Mutating a minibinder against 6-carboxy-5,6,7,8-tetrahydropterin synthase

A loop histidine, with an aspartate beside it, marked the site on this bacterial 6-carboxy-5,6,7,8-tetrahydropterin synthase where a helical minibinder of 67 residues was modelled. All the structures and changes in binding described here came from computation, not from measurement.

Target sequence: MFRITKQFHFSASHQLLRLADDHPCKRLHGHNYIVEIELAADALDENGFVRDYHDLAAFQRYVDETLDHRHLNDVFGHDAVTAEWLAKHFFDWCRERLPETSCVRVSETPKTWAEYRP

Starting binder: GRSEEMRADMRELLAGMTPRQQVDFLVDFDEARREGPEAYTPVLREFAARYGTNHLDEMLEFFRRYA

Predicted structure:
């Protein structure tokens, strides 16, 4: 099986309002998010690709136009927009458009990653 | 209490900012909190350079009080 990855970045604010009042993540805070999209295939196409990286341009536009410098609670309409939730959300978004989508990983801080792999 | 004071002080500070500046400020606040007091001035100097603010002292006091 062949795999390729591409990373995307955006900055956003959120609040995890179901947490205890003294939990740091309950208050308004922000992250520099990293999103890693993985595509996989058992065979390469006629050009030797899993998928042309250019085909991820729609995801880049989605991130830039919808998420970057926004408040994620408002964008998604709920108060549990965690890295795990985003990973599944981005997986579903990419899978509808790119059948090779096999995994999404999301980072909120340099040392932490959440992954969704069905 | 202190949580209410922080929210009120944060709201006042953010009111003078655009939505883009607000997100960047919140990101910088959380970075400074993880790094510790030595990061406050460098982080806020970069913010001020990017956006041209005269409110550096107010932002530093917010970091020192709540970070």
């Amino acid at each position: 099986m062949f795999r390729i990855t591409k990373q995307f970045h955006f900055s956003a604010s959120h609040q995890l309002l179901r947490l205890a009042d003294d939990h740091p993540c309950k208050r308004l805070h922000g992250h520099n998010y990293i999103v890693e999209i993985e595509l996989a295939a058992d065979a390469l196409d006629e050009n030797g690709f899993v998928r042309d990286y250019h085909d991820l341009a729609a995801f880049q536009r989605y991130v830039d136009e919808t998420l970057d410098h926004r408040h994620l609670n408002d964008v998604f309409g709920h108060d549990a927009v965690t890295a795990e939730w985003l990973a599944k959300h981005f997986f579903d978004w990419c899978r509808e458009r790119l059948p090779e989508t096999s995994c999404v990983r999301v980072s909120e801080t340099p040392k932490t990653w959440a992954e969704y792999r069905p | 209490g202190r949580s209410e004071e922080m929210r009120a002080d944060m709201r006042e500070l953010l009111a003078g900012m655009t939505p883009r500046q607000q997100v960047d400020f919140l990101v910088d606040f959380d970075e400074a909190r993880r790094e510790g007091p030595e990061a406050y001035t460098p982080v806020l100097r970069e913010f001020a350079a990017r956006y041209g603010t005269n409110h550096l002292d107010e932002m530093l006091e917010f970091f020192r009080r709540y970070a």

That histidine was the target's His69. From the binder's second helix, Arg20 and Asp24 packed and hydrogen bonded against it, and Arg20 also formed a salt bridge with the target's Asp68. Further along that helix, Val23, Leu26, Val27 and Asp30 faced the target's Ser11, Ala12 and the stretch from Leu28 to His31, while Arg34 reached the target's Thr109. The first helix lay against the target's Arg27 and Leu28. Each mutant was compared with its parent, the best design up to that point.

The first mutant, L14A with R20Q and R33I, was predicted to bind far worse. In the parent, the binder's Leu14 had grazed the target's Leu28, Arg20 had held the target's Asp68 and His69, and Arg33 had sat against the like charge of the target's Arg27. The mutant could not be placed reliably, so there were no new contacts to read and no way to divide the blame.

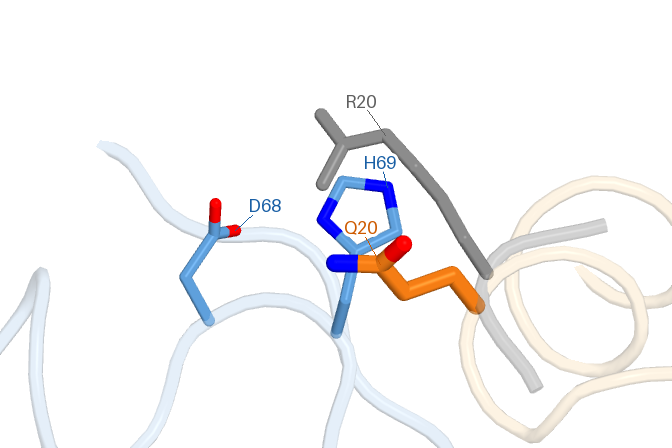
R20Q beside the target's Asp68 and His69, with the old side chain gray, the new one orange and target residues blue. Dashes in these pictures mark polar contacts in a single prediction; the description keeps to bonds found in a majority of the models.

R7E with D30N gave a predicted gain. The binder's Arg7 had made no lasting contact, whereas Glu7 just reached the target's Arg27, putting a complementary charge near it. Asn30 kept the hydrogen bond that Asp30 had made to the backbone of the target's Gly30, but without the negative charge, which may have made it cheaper to bury. Either mutation could have been responsible, and both were carried forward.

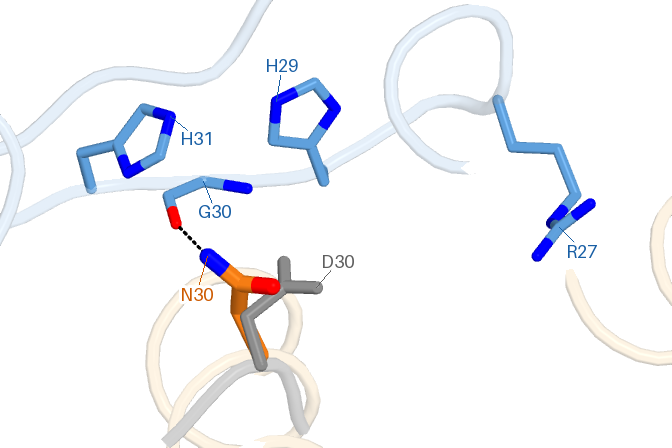
D30N with the target's Arg27, His29, Gly30 and His31.

S3L, M10Q and Y51H together were predicted to be helpful. The binder's Ser3 had only brushed the target's Arg27, and Leu3 packed against it, as a leucine can along the hydrocarbon part of an arginine. Gln10 gave up most of Met10's packing on the target's Leu28, and position 51, in the third helix, stayed clear of the target. Leu3 offered the most visible explanation, though it was not tested alone. This mutant became the parent.

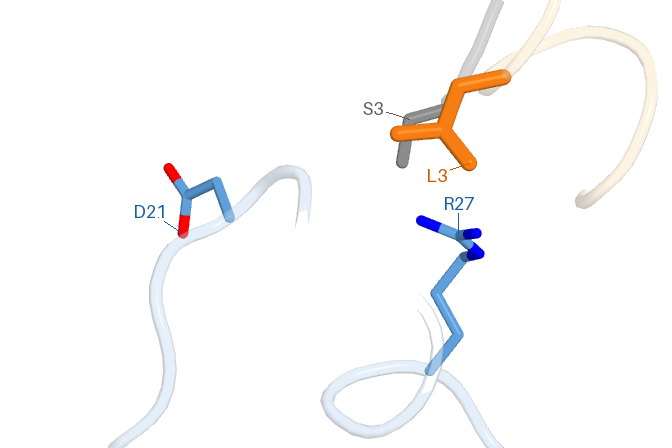
S3L near the target's Asp21 and Arg27.

R20Y with R33K was predicted to be harmless but no better, and the parent stayed. The binder's Tyr20 still packed on the target's His69, but lost the hydrogen bond to it and the salt bridge to the target's Asp68. Lys33 lightly touched the target's Pro24, without Arg33's close approach to the target's Arg27. Either Arg20's polar contacts were worth little, or their loss was offset by easing that repulsion.

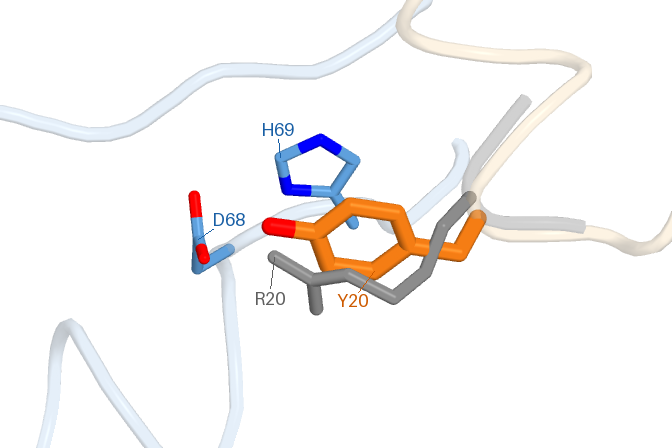
R20Y beside the target's Asp68 and His69.

The combination of V23N, L26R and R34F brought a large predicted loss. The binder's Val23 had packed on the target's Ser11, Ala12 and His69, Leu26 on its Leu28 and His29, and Arg34 on its Thr109. No dependable binding mode emerged for the mutant. Putting an amide and a charge into the hydrophobic middle of the interface was a likely cause, since such groups are costly to bury without partners.

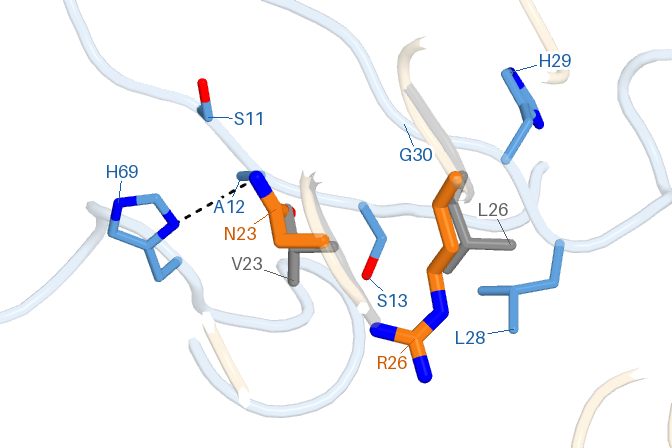
V23N and L26R among the target's Ser11, Ala12, Leu28, His29 and His69.

G16R with D28A was superior by the score. Neither binder position made a lasting contact with the target before or after, so the contacts did not explain the gain. Arginine and alanine both favor a helix more than the glycine and aspartate they replaced, and the binder's own fold may have been steadied. Both mutations passed into the new parent.

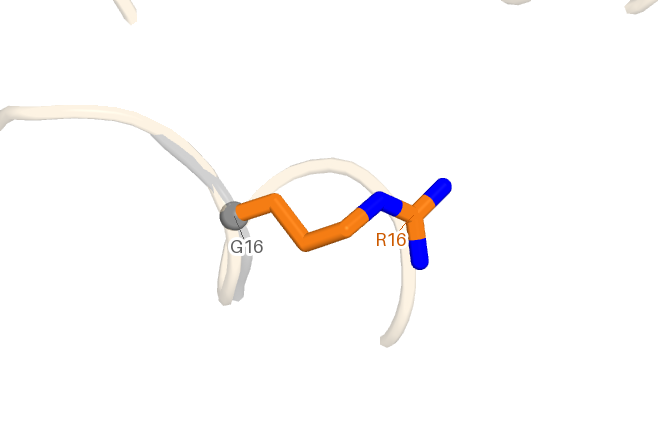
G16R, with no target residue near enough to be drawn.

D24E with L26I was predicted to weaken binding greatly, conservative as it looked. The binder's Asp24 had packed and hydrogen bonded against the target's His69, and Leu26 had rested on the target's Leu28 and His29. The mutant's position on the target was uncertain. Glutamate carries the same charge one carbon further out, and isoleucine branches closer to the backbone than leucine, so the result suggested that exact shape mattered at one or both positions.

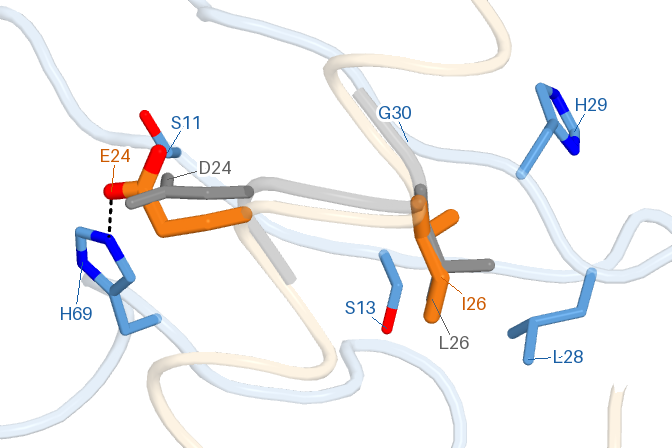
D24E and L26I with the target's Ser11, Ser13, Leu28, His29, Gly30 and His69.

A mutant carrying N30D, E31T and R34G was far inferior by the score. In this parent the binder's Asn30 packed on the target's His29 as well as bonding to the backbone of its Gly30, while Asp30 only skimmed both. Gly34 lost Arg34's contact with the target's Thr109, and position 31 stayed out of the interface. Aspartate had made the backbone bond in the starting design, so it was not simply incapable. Threonine and glycine may also have loosened this end of the helix.

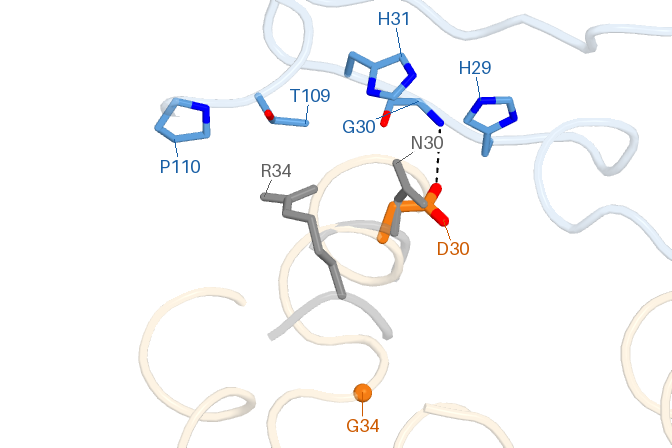
N30D and R34G near the target's His29, Gly30, His31, Thr109 and Pro110.

R20N, V23Q and L26Q were together predicted to be very harmful, and left no trustworthy model of the complex. Amides replaced both the binder's arginine that had engaged the target's Asp68 and His69 and the hydrophobic pair that had covered the target's Ser11, Ala12, Leu28 and His29. As with V23N and L26R, making positions 23 and 26 polar probably removed much of the drive to bury this face.

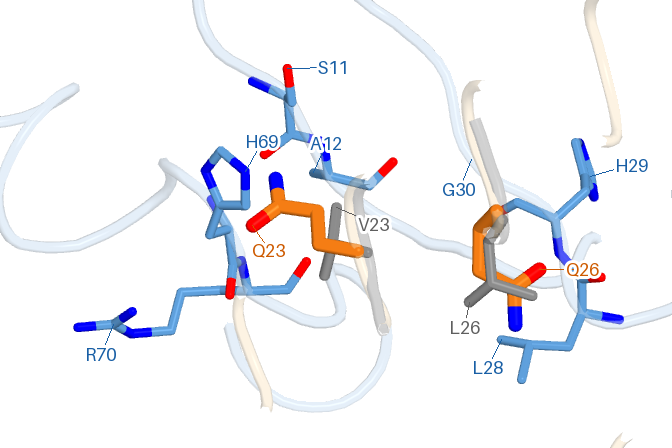
V23Q and L26Q, with the mutant laid onto the parent's pose, near the target's Ser11, Ala12, Leu28, His29 and His69.

L14A and R20Q, this time with E31A, were again predicted to bind much worse, with no reliable placement. The binder's Glu31 had made no lasting contact, which pointed toward the pair shared with the first mutant. Arg20's bonds to the target's Asp68 and His69 had been lost without net harm in the tyrosine mutant. Leu14 hardly touched the target's Leu28, but it may have supported the binder's own core, a role the mutants did not isolate.

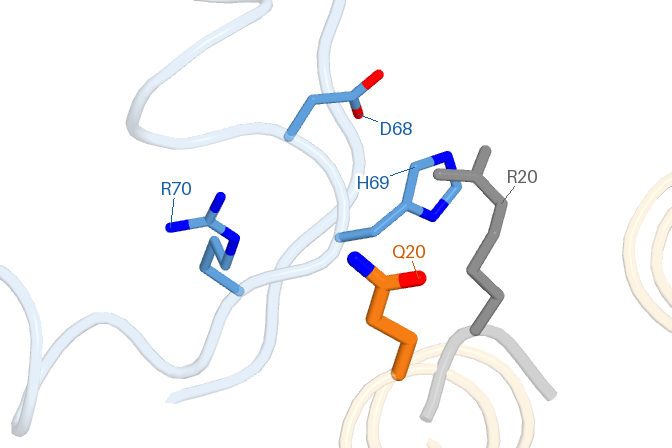
R20Q with the target's Asp68, His69 and Arg70.

E7D with L26I produced a large predicted loss. The binder's Glu7 by now formed a salt bridge with the target's Arg27, which the shorter Asp7 did not make. Ile26 still packed on the target's Leu28 and His29 and added its Ser13, but the whole binder shifted. Its Glu5 took over the bridge to Arg27 and touched the target's Pro24, and its Arg2 met the target's Gln15. Meanwhile Leu3, Asp24 and Asn30 lost their packing on the target's Arg27, His69 and His29, respectively. The new contacts apparently did not make up for the old.

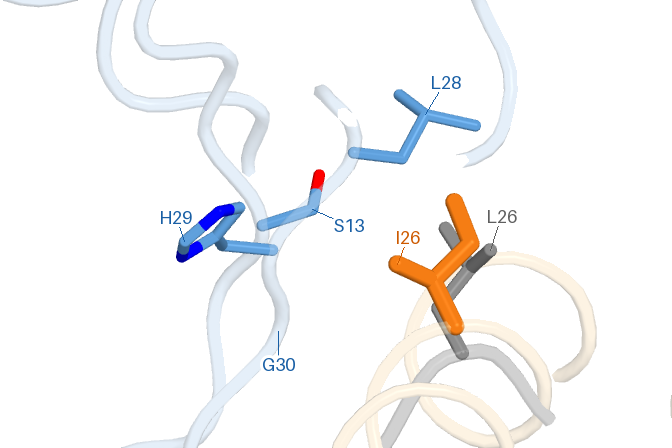
L26I against the target's Ser13, Leu28, His29 and Gly30.

L3K, E7M and R20M were predicted to weaken binding sharply. The binder's Lys3 still packed on the target's Arg27 but brought a positive charge to it, just as Met7 removed the salt bridge, plausibly turning attraction into repulsion. Met20 kept only the packing on the target's His69. Elsewhere the binder's Arg50 reached His69 and Val23 met the target's Arg70, while Asn30 stopped packing on the target's His29 and Arg34 left its Thr109.

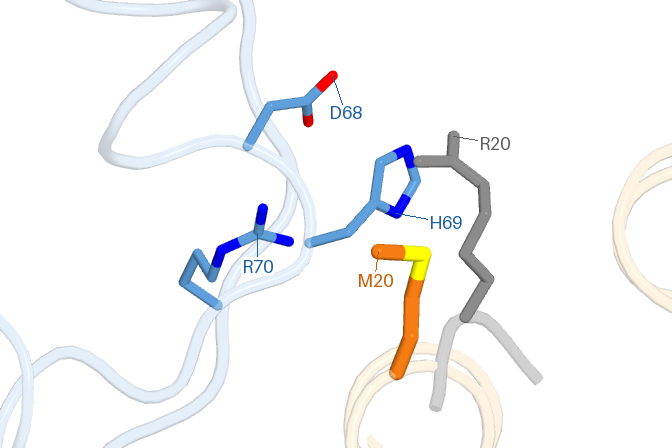
R20M beside the target's Asp68, His69 and Arg70.

N30L with R33F was much inferior by the score, and its placement was unresolved. The binder's Arg33 had only grazed the target's Pro24, whereas Asn30 had packed on the target's His29 and bonded to the backbone of its Gly30. A leucine side chain cannot make that bond and might have left a backbone group buried without a partner, though the bulk of Phe33 could also have interfered.

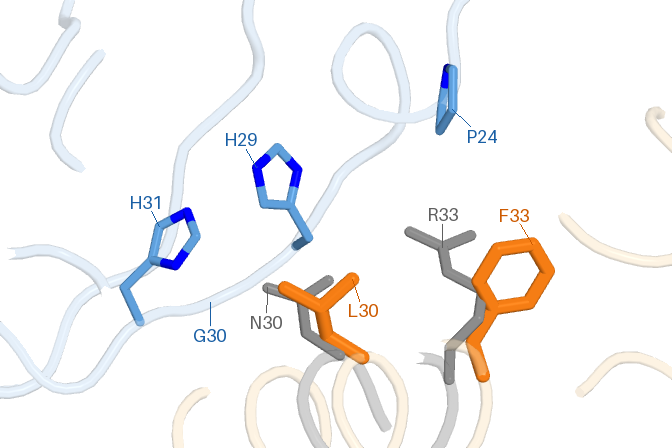
N30L and R33F near the target's Pro24, His29, Gly30 and His31.

The mutant with E7P, R20T and R34S was predicted to bind far worse. The binder's Pro7 lost the salt bridge to the target's Arg27 and probably disturbed the first helix, since proline lacks the backbone hydrogen a helix needs. Thr20 retained only packing on the target's His69, and Ser34 no longer reached its Thr109. The binder moved, gaining a backbone hydrogen bond from Leu26 to the target's Gly30 and contacts from Arg33 to its Pro24, but losing the packing of Leu3 on Arg27 and of Asp24 on His69.

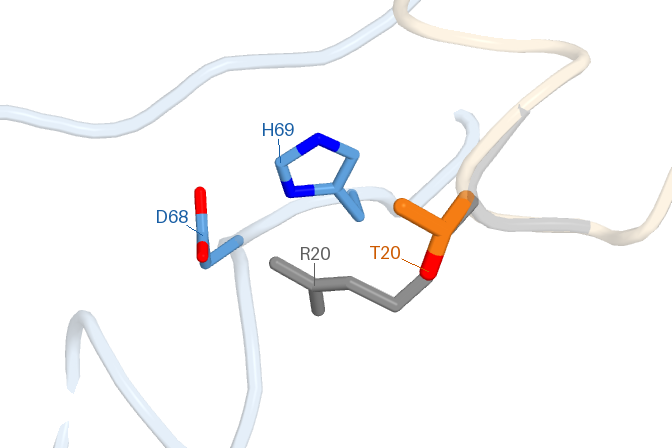
R20T beside the target's Asp68 and His69.

V27A with N30D was predicted to be severely harmful. The binder's Val27 had packed on the target's Gly30 and His31, right beside Asn30's backbone hydrogen bond, and the mutant had no well-defined position. Glycine offers no side chain to fill a gap, so alanine may have left a hollow there, with the charge returning to position 30 next to it.

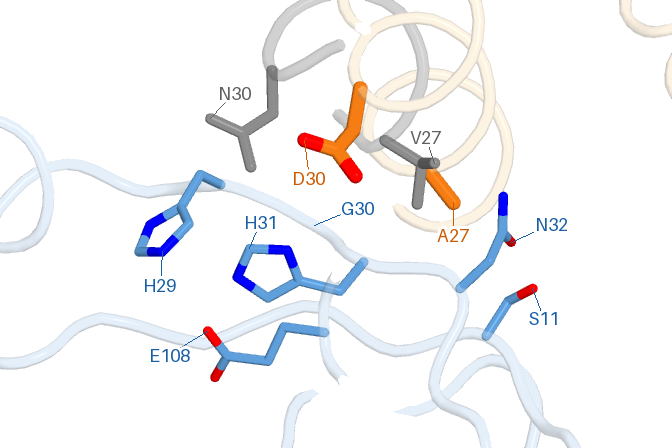
V27A and N30D with the target's Ser11, His29, Gly30, His31, Asn32 and Glu108.

R20D with R33L left predicted binding about the same, and the parent was kept. The binder's Asp20 packed on the target's His69 without the hydrogen bond or the salt bridge to the target's Asp68, and Leu33 gave up a faint contact with the target's Pro24. That even a charge reversal was tolerated suggested that the bridge contributed little, although position 33 had again changed alongside it.

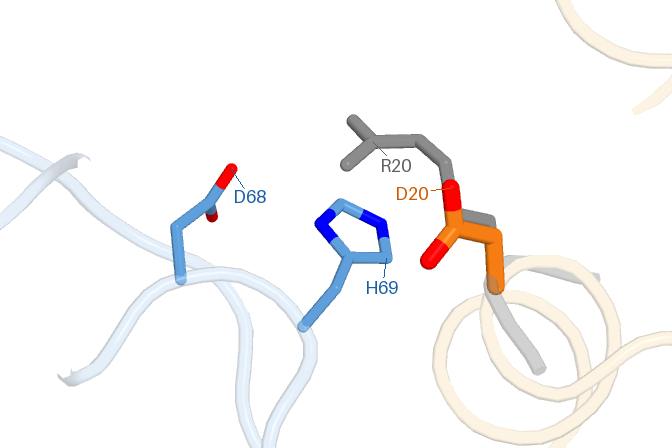
R20D beside the target's Asp68 and His69.

L3F with N30Q came out as a large predicted loss. The binder's Phe3 did not keep Leu3's packing on the target's Arg27. Gln30 still packed on the target's His29 but lost the bond to the backbone of its Gly30, perhaps because the extra carbon put the amide out of register. Both side chains had kept their general chemistry and grown, and both had lost a contact.

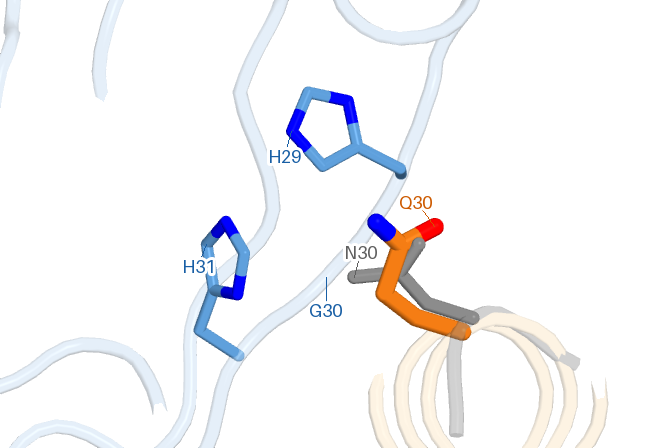
N30Q with the target's His29, Gly30 and His31.

The best design was therefore the parent reached with G16R and D28A, which also carried S3L, R7E, M10Q, D30N and Y51H. It was predicted to bind far better than the start, and its interface was modelled with confidence.

Final binder: GRLEEMEADQRELLARMTPRQQVDFLVAFNEARREGPEAYTPVLREFAARHGTNHLDEMLEFFRRYA

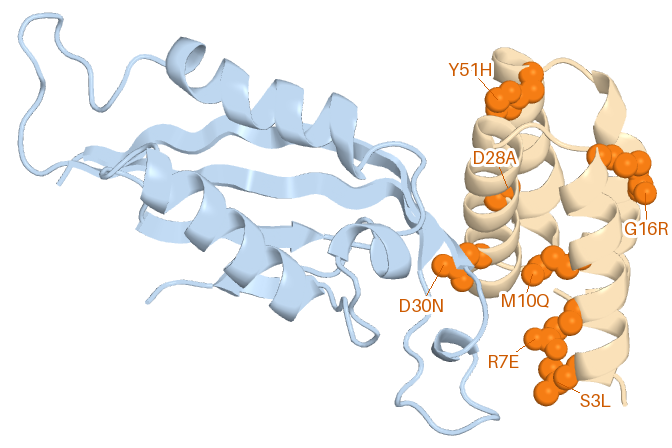
The final complex, with the target pale blue, the binder pale orange and the side chains that differ from the start as orange spheres.

Since mutations always came in groups, the preferences at single positions remained inferences. The predictions favored a hydrophobic center on the binder's second helix, with Val23 on the target's Ser11, Ala12 and His69, Leu26 on its Leu28 and His29, and Val27 on its Gly30 and His31. Around that center they favored short polar side chains, Asp24 for the target's His69 and Asn30 for the backbone of its Gly30, with the long Arg34 reaching its Thr109. The target's Arg27 was best served by Leu3 for packing and Glu7 for charge. Binder positions 20 and 33 looked more permissive, provided something at 20 packed on His69.

The changes to avoid, on these predictions, were polar residues at binder positions 23 and 26, a positive charge facing the target's Arg27, helix-breaking residues, and trimming Leu14, Val27 or Arg34. Even close substitutes, such as isoleucine at 26, glutamine at 30 or aspartate at 7, appeared only in mutants predicted to bind far worse, so side-chain length and branching seemed to matter here along with chemistry.